Substitutions in a nanobody directed at a bacterial DUF4258 protein

An aspartate in a loop of the target, a bacterial DUF4258 domain-containing protein, faces CDR1 of the starting nanobody (VHH). Neighbouring strands and a loop near the target's N-terminus complete the site. All structures and binding outcomes here come from a structure prediction model, and none has been measured experimentally.

Target sequence: MHSHRFDRPIRITAHARNRMIERGIDEILLQDLIETGEVRHKDDRRLWIAKCYPQRNDNLVCAAAALESALVIKTLMHHFSWEKKP

Starting nanobody: EVQLVESGGGLVEAGGSLRLSCVASGLTFDTYIMAWFRQVPGQEREFVSHIKPRSRKTYYADSVKGRFTISRDNAKNAMYLQMNELKPDDTAVYYCAAAYLGRLDLDSPSAYDFWGQGTQVTVSS

In silico complex, binder last:
């Protein structure tokens, strides 16, 4: 997996893969989230990416990520609100 | 404090060349899109070029393509603009800008989070 938006490969942690399974998030949805979602930075390296998927009932879907040699997906959240960041 | 400091502006005859530099401090340089914009008094800032932090893939406004070359040296926290075949229409204040990764519309000034003070380039006919 590669992100054109973040100019680096995507690496998914074991924790994030477990969250994906639990929450019904496949790699196709994750790729779309990364390339088109709303991004907010905590600092130069840490960020959140969130998007609404109208076909889902658990919006927003959000990835917590870090910029390293890859874009490292640390976890996936659902029922996410920008007012209640993890 | 983030600071972007441009240098290398000046007066040059049409057909000449000039090299601009931008040195950044207070940020993790290799996580930013770096860009050049330019502005003529009474007009909006115009996109010139941007460069990605790791691939170093470059993008240019049509008006400068083939004449200008953007580059970056991540070890020196520096970005450069080599300007060749300069025309009077290139006369402007040139600004260095930086955007967090993930910004969209990178040819728009609104995508950029930090700006330098600008350096004047004047091309005489």
């Amino acid at each position: 997996m590669h992100s054109h938006r973040f100019d680096r490969p995507i690496r998914i942690t074991a924790h994030a893969r477990n969250r994906m399974i639990e929450r019904g998030i496949d790699e196709i949805l994750l790729q779309d989230l990364i390339e088109t979602g709303e991004v907010r930075h905590k600092d130069d390296r840490r960020l959140w990416i969130a998007k609404c998927y109208p076909q889902r009932n658990d919006n927003l879907v959000c990835a917590a990520a870090a910029l390293e040699s890859a874009l490292v997906i640390k976890t996936l959240m659902h029922h996410f609100s920008w007012e209640k960041k993890p | 404090e983030v600071q972007l400091v441009e240098s290398g502006g000046g007066l040059v005859e049409a057909g000449g060349s000039l090299r601009l530099s931008c040195v950044a401090s207070g940020l993790t340089f290799d996580t930013y899109i770096m860009a050049w914009f330019r502005q003529v008094p009474g007009q909006e800032r115009e996109f010139v070029s941007h460069i990605k932090p790791r691939s170093r893939k470059t993008y240019y406004a049509d008006s400068v393509k083939g004449r200008f070359t953007i580059s970056r040296d991540n070890a020196k926290n520096a970005m450069y603009l080599q300007m060749n075949e300069l025309k009077p229409d290139d006369t402007a204040v040139y600004y260095c800008a930086a955007a967090y990764l993930g910004r969209l519309d990178l040819d728009s000034p609104s995508a950029y989070d930090f700006w330098g003070q600008g350096t004047q380039v004047t091309v005489s006919s």

Numbering is sequential along each chain and follows no antibody scheme. Each mutant is made from and compared with the template, the best nanobody so far.

(1) The first mutant combines L27T in CDR1 with R103S in CDR3. L27 only grazes the loop aspartate, target D44, and R103 has no stable contact with the target. Predicted affinity decreases, and the starting design remains the template. The mutant cannot be placed reliably on the target, and the sparse original contacts do not explain the loss.

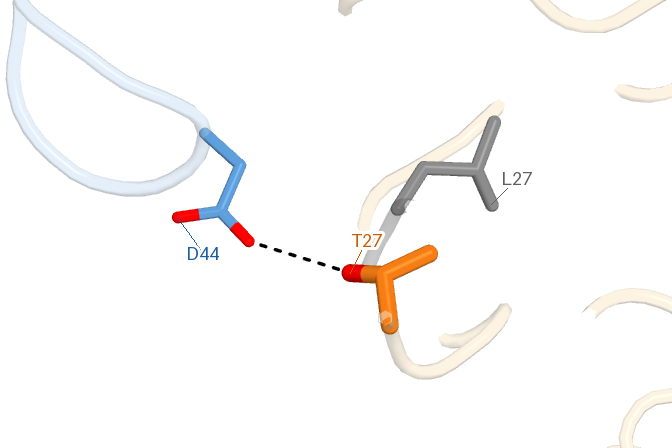
L27T beside target D44, with the old side chain in gray, the new one in orange and the target residue in blue. Throughout, dashed lines are the polar contacts of just the one model drawn; a bond that most other predictions lack is treated as absent in the text.

(2) S55Q in CDR2 is paired with Y100L in CDR3. S55 hydrogen-bonds to target D7 through both backbone and side chain, while Y100 rests against target H41. This mutant is predicted to bind more weakly and is dropped. L100 still meets H41, but Q55 loses hold of D7, as does the backbone of binder R54. The longer glutamine may fit this turn poorly, although its effect is not isolated.

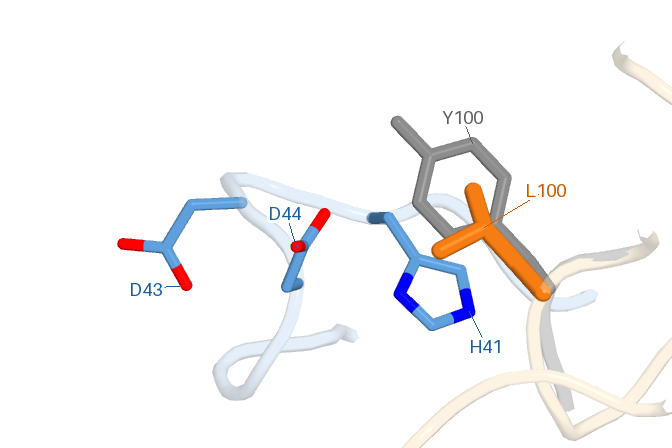
Y100L with target H41, D43 and D44.

(3) K52R and Y100R place arginines in CDR2 and CDR3. K52 hydrogen-bonds to the backbone of target H4 and lies against target D7, and Y100 contacts target H41. Predicted affinity increases, and both substitutions enter the template. R52 bonds to the target backbone at H4 and R5, while R100 lies against target H41 and D43 and forms a salt bridge with D44. Arginine plausibly suits both the backbone carbonyls and the acidic patch, but the two contributions cannot be separated.

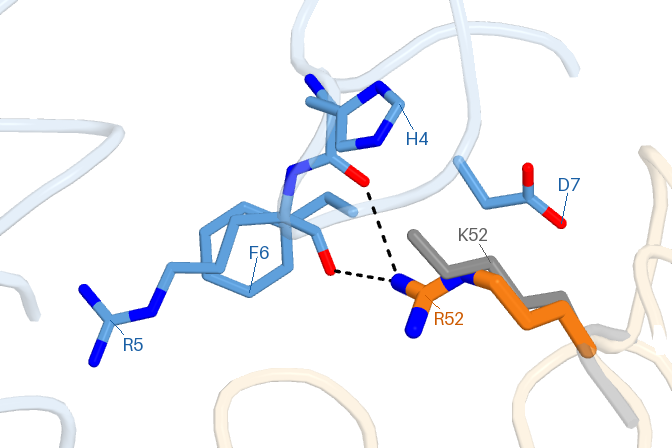
K52R with target H4, R5, F6 and D7.

(4) P53T replaces a CDR2 proline that brushes target D7 and R8. Predicted affinity is essentially unchanged, so proline stays. T53 hydrogen-bonds to D7 through backbone and side chain, but binder D30 loses its backbone bond to R8, which may cancel the gain.

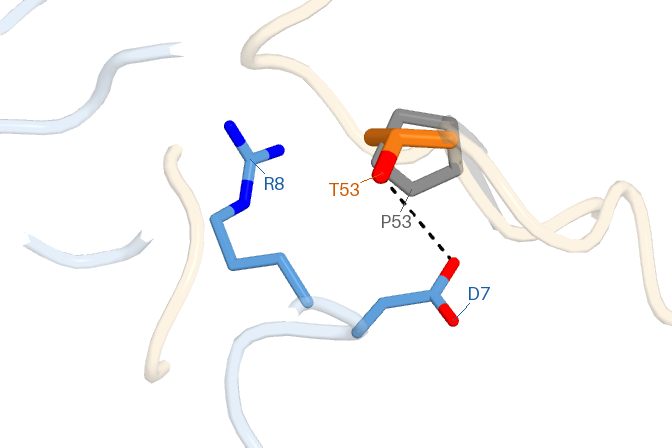
P53T with target D7 and R8.

(5) Y32N in CDR1 accompanies G102A in CDR3. Y32 lies against target D44 and hydrogen-bonds to it, and the G102 backbone bonds to target R5. Predicted affinity decreases sharply, and the pair is discarded. No dependable model of the complex emerges. Asparagine may be too short to reach D44, or the added methyl group may crowd the target backbone.

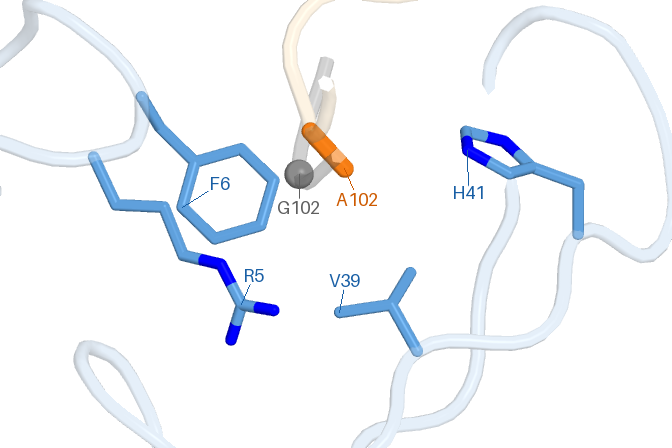
G102A with target R5, F6, V39 and H41.

(6) Y32F removes the hydroxyl from the tyrosine bonded to target D44. It comes with L101K, at a CDR3 leucine that nestles against target F6 and L67 and makes a backbone hydrogen bond to target H41. The mutant is predicted to bind far more weakly and is not kept. Its placement is uncertain, but either the missing hydroxyl or a charge on a hydrophobic patch could be responsible.

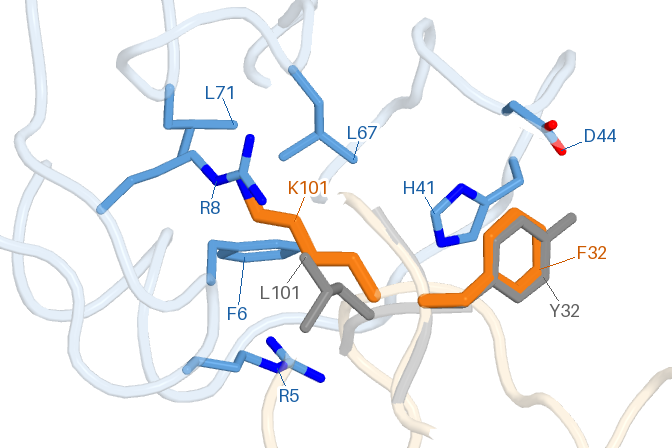
L101K and Y32F laid onto the template's pose, with target R5, F6, R8, H41, D44, L67 and L71.

(7) R54I replaces a CDR2 arginine that touches target R8 and S69, holding its positive charge near that of R8, while its backbone bonds to target D7. The mutant is predicted to bind more tightly and becomes the template. I54 keeps the backbone bond, and binder R52 now settles against D7. Relief of charge repulsion is a likely reason.

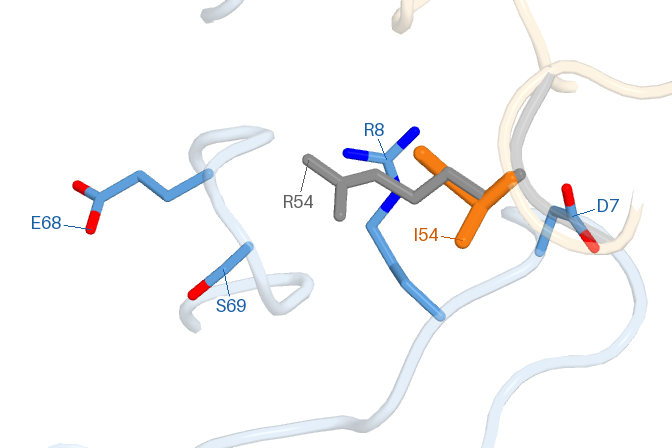
R54I with target D7, R8, E68 and S69.

(8) T28S trims a methyl group from a CDR1 threonine that sits against target D44 and hydrogen-bonds to it through backbone and side chain. There is little change in predicted affinity, and threonine is retained. S28 keeps the packing and the backbone bond, which suggests that the lost side-chain bond contributes little.

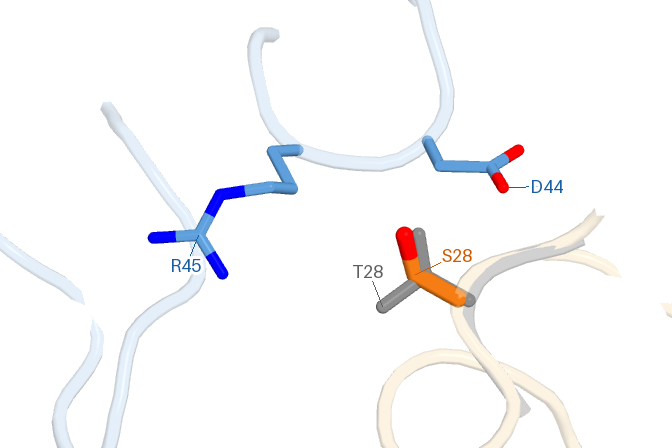
T28S with target D44 and R45.

(9) S55D is combined with L104R in CDR3. S55 hydrogen-bonds to target D7, whereas L104 has no persistent partner on the target. Predicted affinity increases, and both substitutions are carried forward. D55 keeps the backbone bond and presses against D7, binder R52 gains packing against target H4, and R104 stays out of steady contact. The added packing may help, but D55 also brings like charges together, so the contacts do not fully explain the gain or assign it to either substitution.

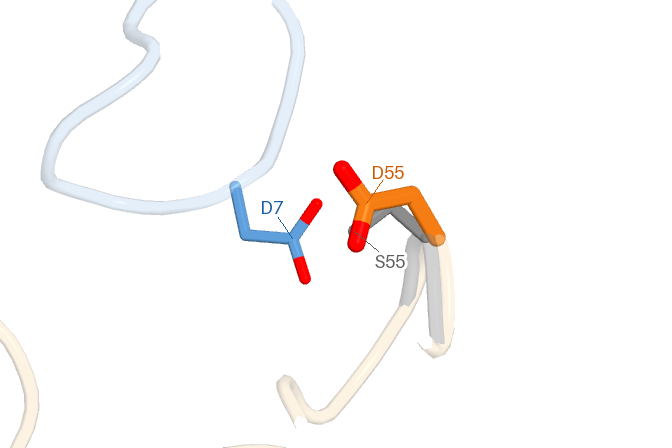
S55D with target D7.

(10) T28R puts a long, positive side chain in place of the threonine bonded to target D44. A large decrease in predicted affinity follows, and the template stands. The model finds no reliable arrangement for this complex. Although D44 is acidic, arginine may be too large here, or may be repelled by nearby target R45.

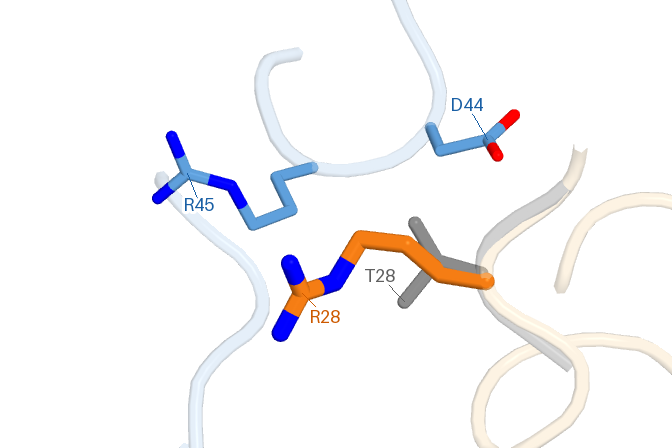
T28R laid onto the template's pose, with target D44 and R45.

(11) T28L changes the same partner of target D44, while D105N neutralizes a CDR3 residue with no lasting target contact. The mutant is predicted to bind more weakly and is set aside. L28 keeps the packing and backbone bond but lacks the side-chain bond, and binder T31 loses its hydrogen bond to the D44 backbone. Since serine gives up the side-chain bond without penalty, leucine's bulk is the more plausible difficulty.

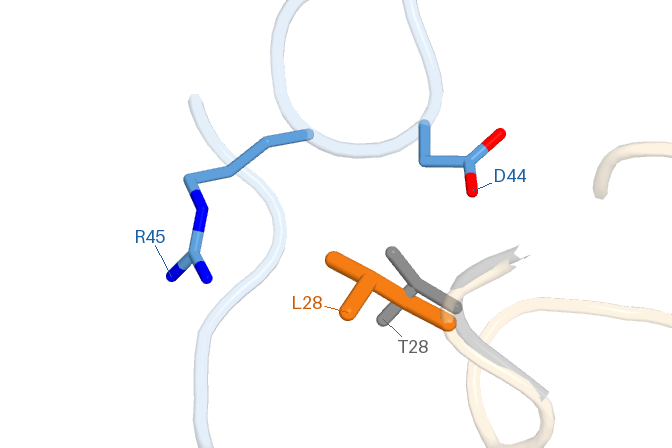
T28L with target D44 and R45.

(12) D105N is next made alone, at a position that does not engage the target. Predicted affinity holds about level, and the template keeps aspartate. N105 also finds no partner, which points to T28L as the cause of the preceding decrease.

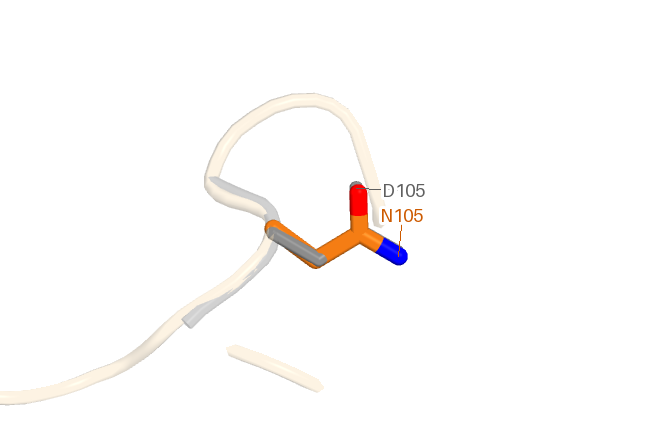
D105N, with no target residue close enough to be drawn.

(13) D107T replaces another CDR3 aspartate without a stable target contact. The mutant is predicted to bind about as tightly as the template and is not adopted. T107 likewise stays off the target, which probably accounts for the tolerance.

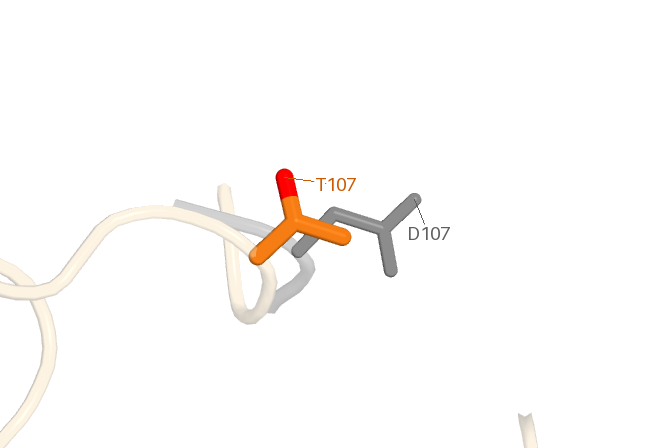
D107T, with no target residue within drawing range.

(14) I54L alters the branching of a residue that lies against target D7 and bonds to it through the backbone. Predicted affinity scarcely moves, so isoleucine remains. L54 preserves both interactions and also touches target R8. Either uncharged side chain would avoid the repulsion inferred for arginine.

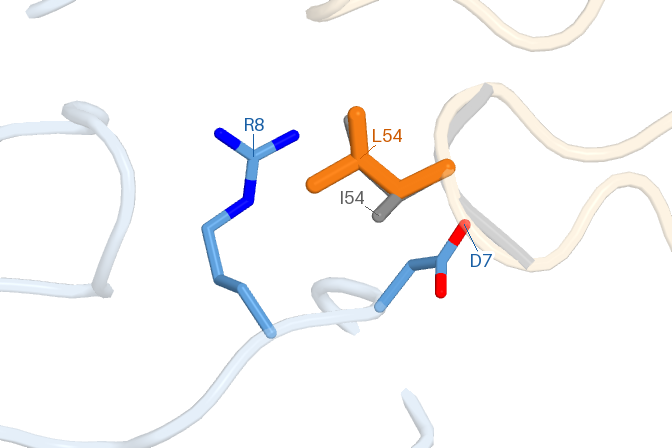
I54L with target D7 and R8.

(15) D30N converts an acid to an amide in CDR1, where the D30 backbone hydrogen-bonds to target R8. Predicted affinity decreases greatly, and aspartate is kept. N30 retains that bond, although binder P53 no longer rests on target D7. These contacts hardly explain so large a loss; a longer-range attraction between D30 and R8 is one possibility.

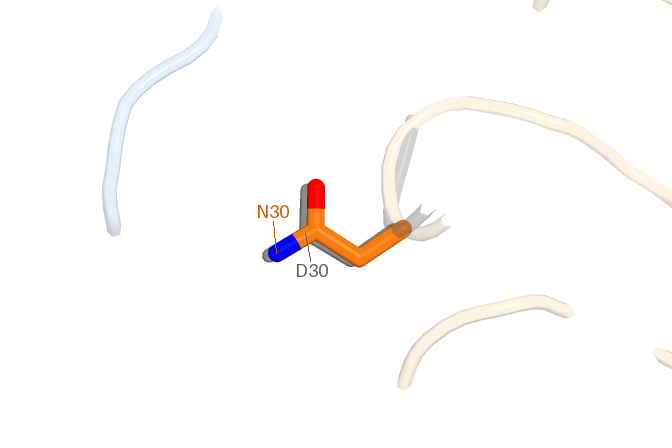
D30N, with no target residue near enough to be drawn.

(16) R52H shortens the CDR2 arginine that bonds to the backbone of target H4, lies against H4 and D7, and now forms a salt bridge with D7. This mutant is predicted to bind much more weakly, leaving the template as it is. H52 only skims D7, and binder P53 loses its packing there too. Histidine probably lacks the reach and positive charge that lysine and arginine share.

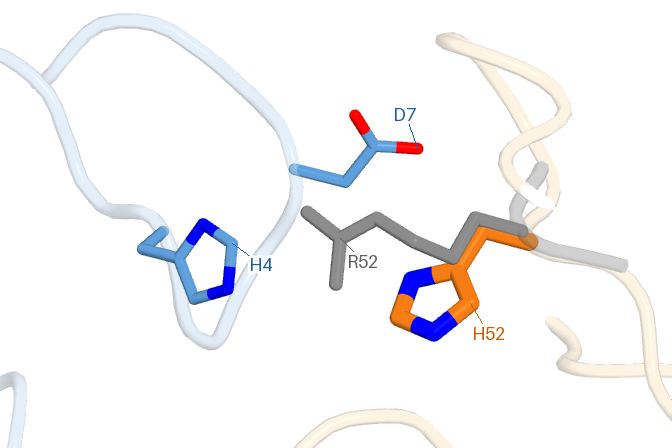
R52H with target H4 and D7.

(17) R52W puts a large aromatic ring in place of the same arginine spanning target H4 and D7. Predicted affinity decreases steeply, and arginine stays. No trustworthy pose is obtained, but a rigid, neutral ring cannot form the salt bridge and may fit poorly against the loop.

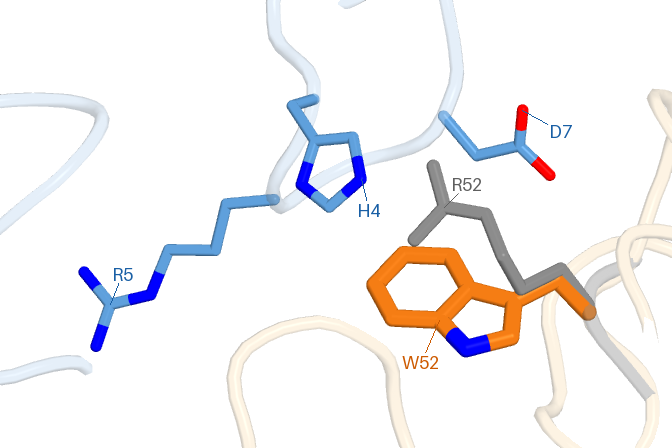
R52W laid onto the template's pose, with target H4, R5 and D7.

(18) T28K and G102S change the threonine bonded to target D44 and the glycine whose backbone bonds to target R5. The pair is predicted to bind far more weakly and is rejected. The complex is too uncertain for new contacts to be read. Either substitution could be responsible, since every mutant that enlarges either position loses predicted affinity.

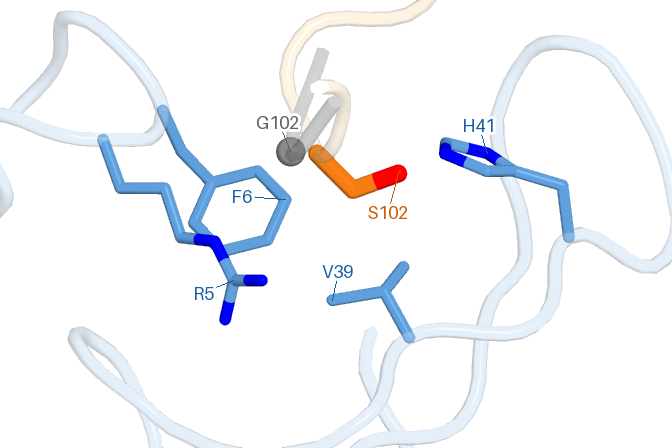
G102S laid onto the template's pose, with target R5, F6, V39 and H41.

The best design is mutant 9, which carries K52R, R54I, S55D, Y100R and L104R. It is predicted to bind far more tightly than the starting nanobody, and its interface is modelled with confidence.

Final nanobody: EVQLVESGGGLVEAGGSLRLSCVASGLTFDTYIMAWFRQVPGQEREFVSHIRPIDRKTYYADSVKGRFTISRDNAKNAMYLQMNELKPDDTAVYYCAAARLGRRDLDSPSAYDFWGQGTQVTVSS

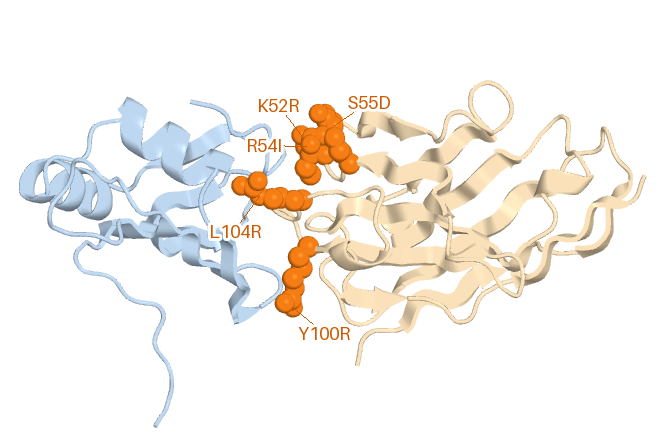
The final complex, with the target in pale blue, the binder in pale orange and the side chains that differ from the start as orange spheres.

The predictions favor a binder that engages both target D7 and D44 and covers the hydrophobic patch at target F6 and L67. Around D44, they favor a small residue, threonine or serine, at binder position 28, along with hydrogen bonds from binder T31 and Y32 and a salt bridge from R100. Around D7, they favor a long, positive side chain at binder position 52 and an uncharged aliphatic one at 54, with a short serine or aspartate at 55 preserving the backbone bonds. Binder L101 covers the hydrophobic patch, G102 bonds to target R5, and aspartate is strongly preferred to asparagine at position 30. The evidence for positions 32, 55 and 100 to 102 comes only from paired substitutions, while the single changes at 105 and 107 matter little.

The predictions disfavor bulk at binder position 28, aromatic rings at 52 and a positive charge at 54 beside target R8. Less certainly, they also disfavor replacing Y32, placing a charge at 101 or adding any side chain at 102.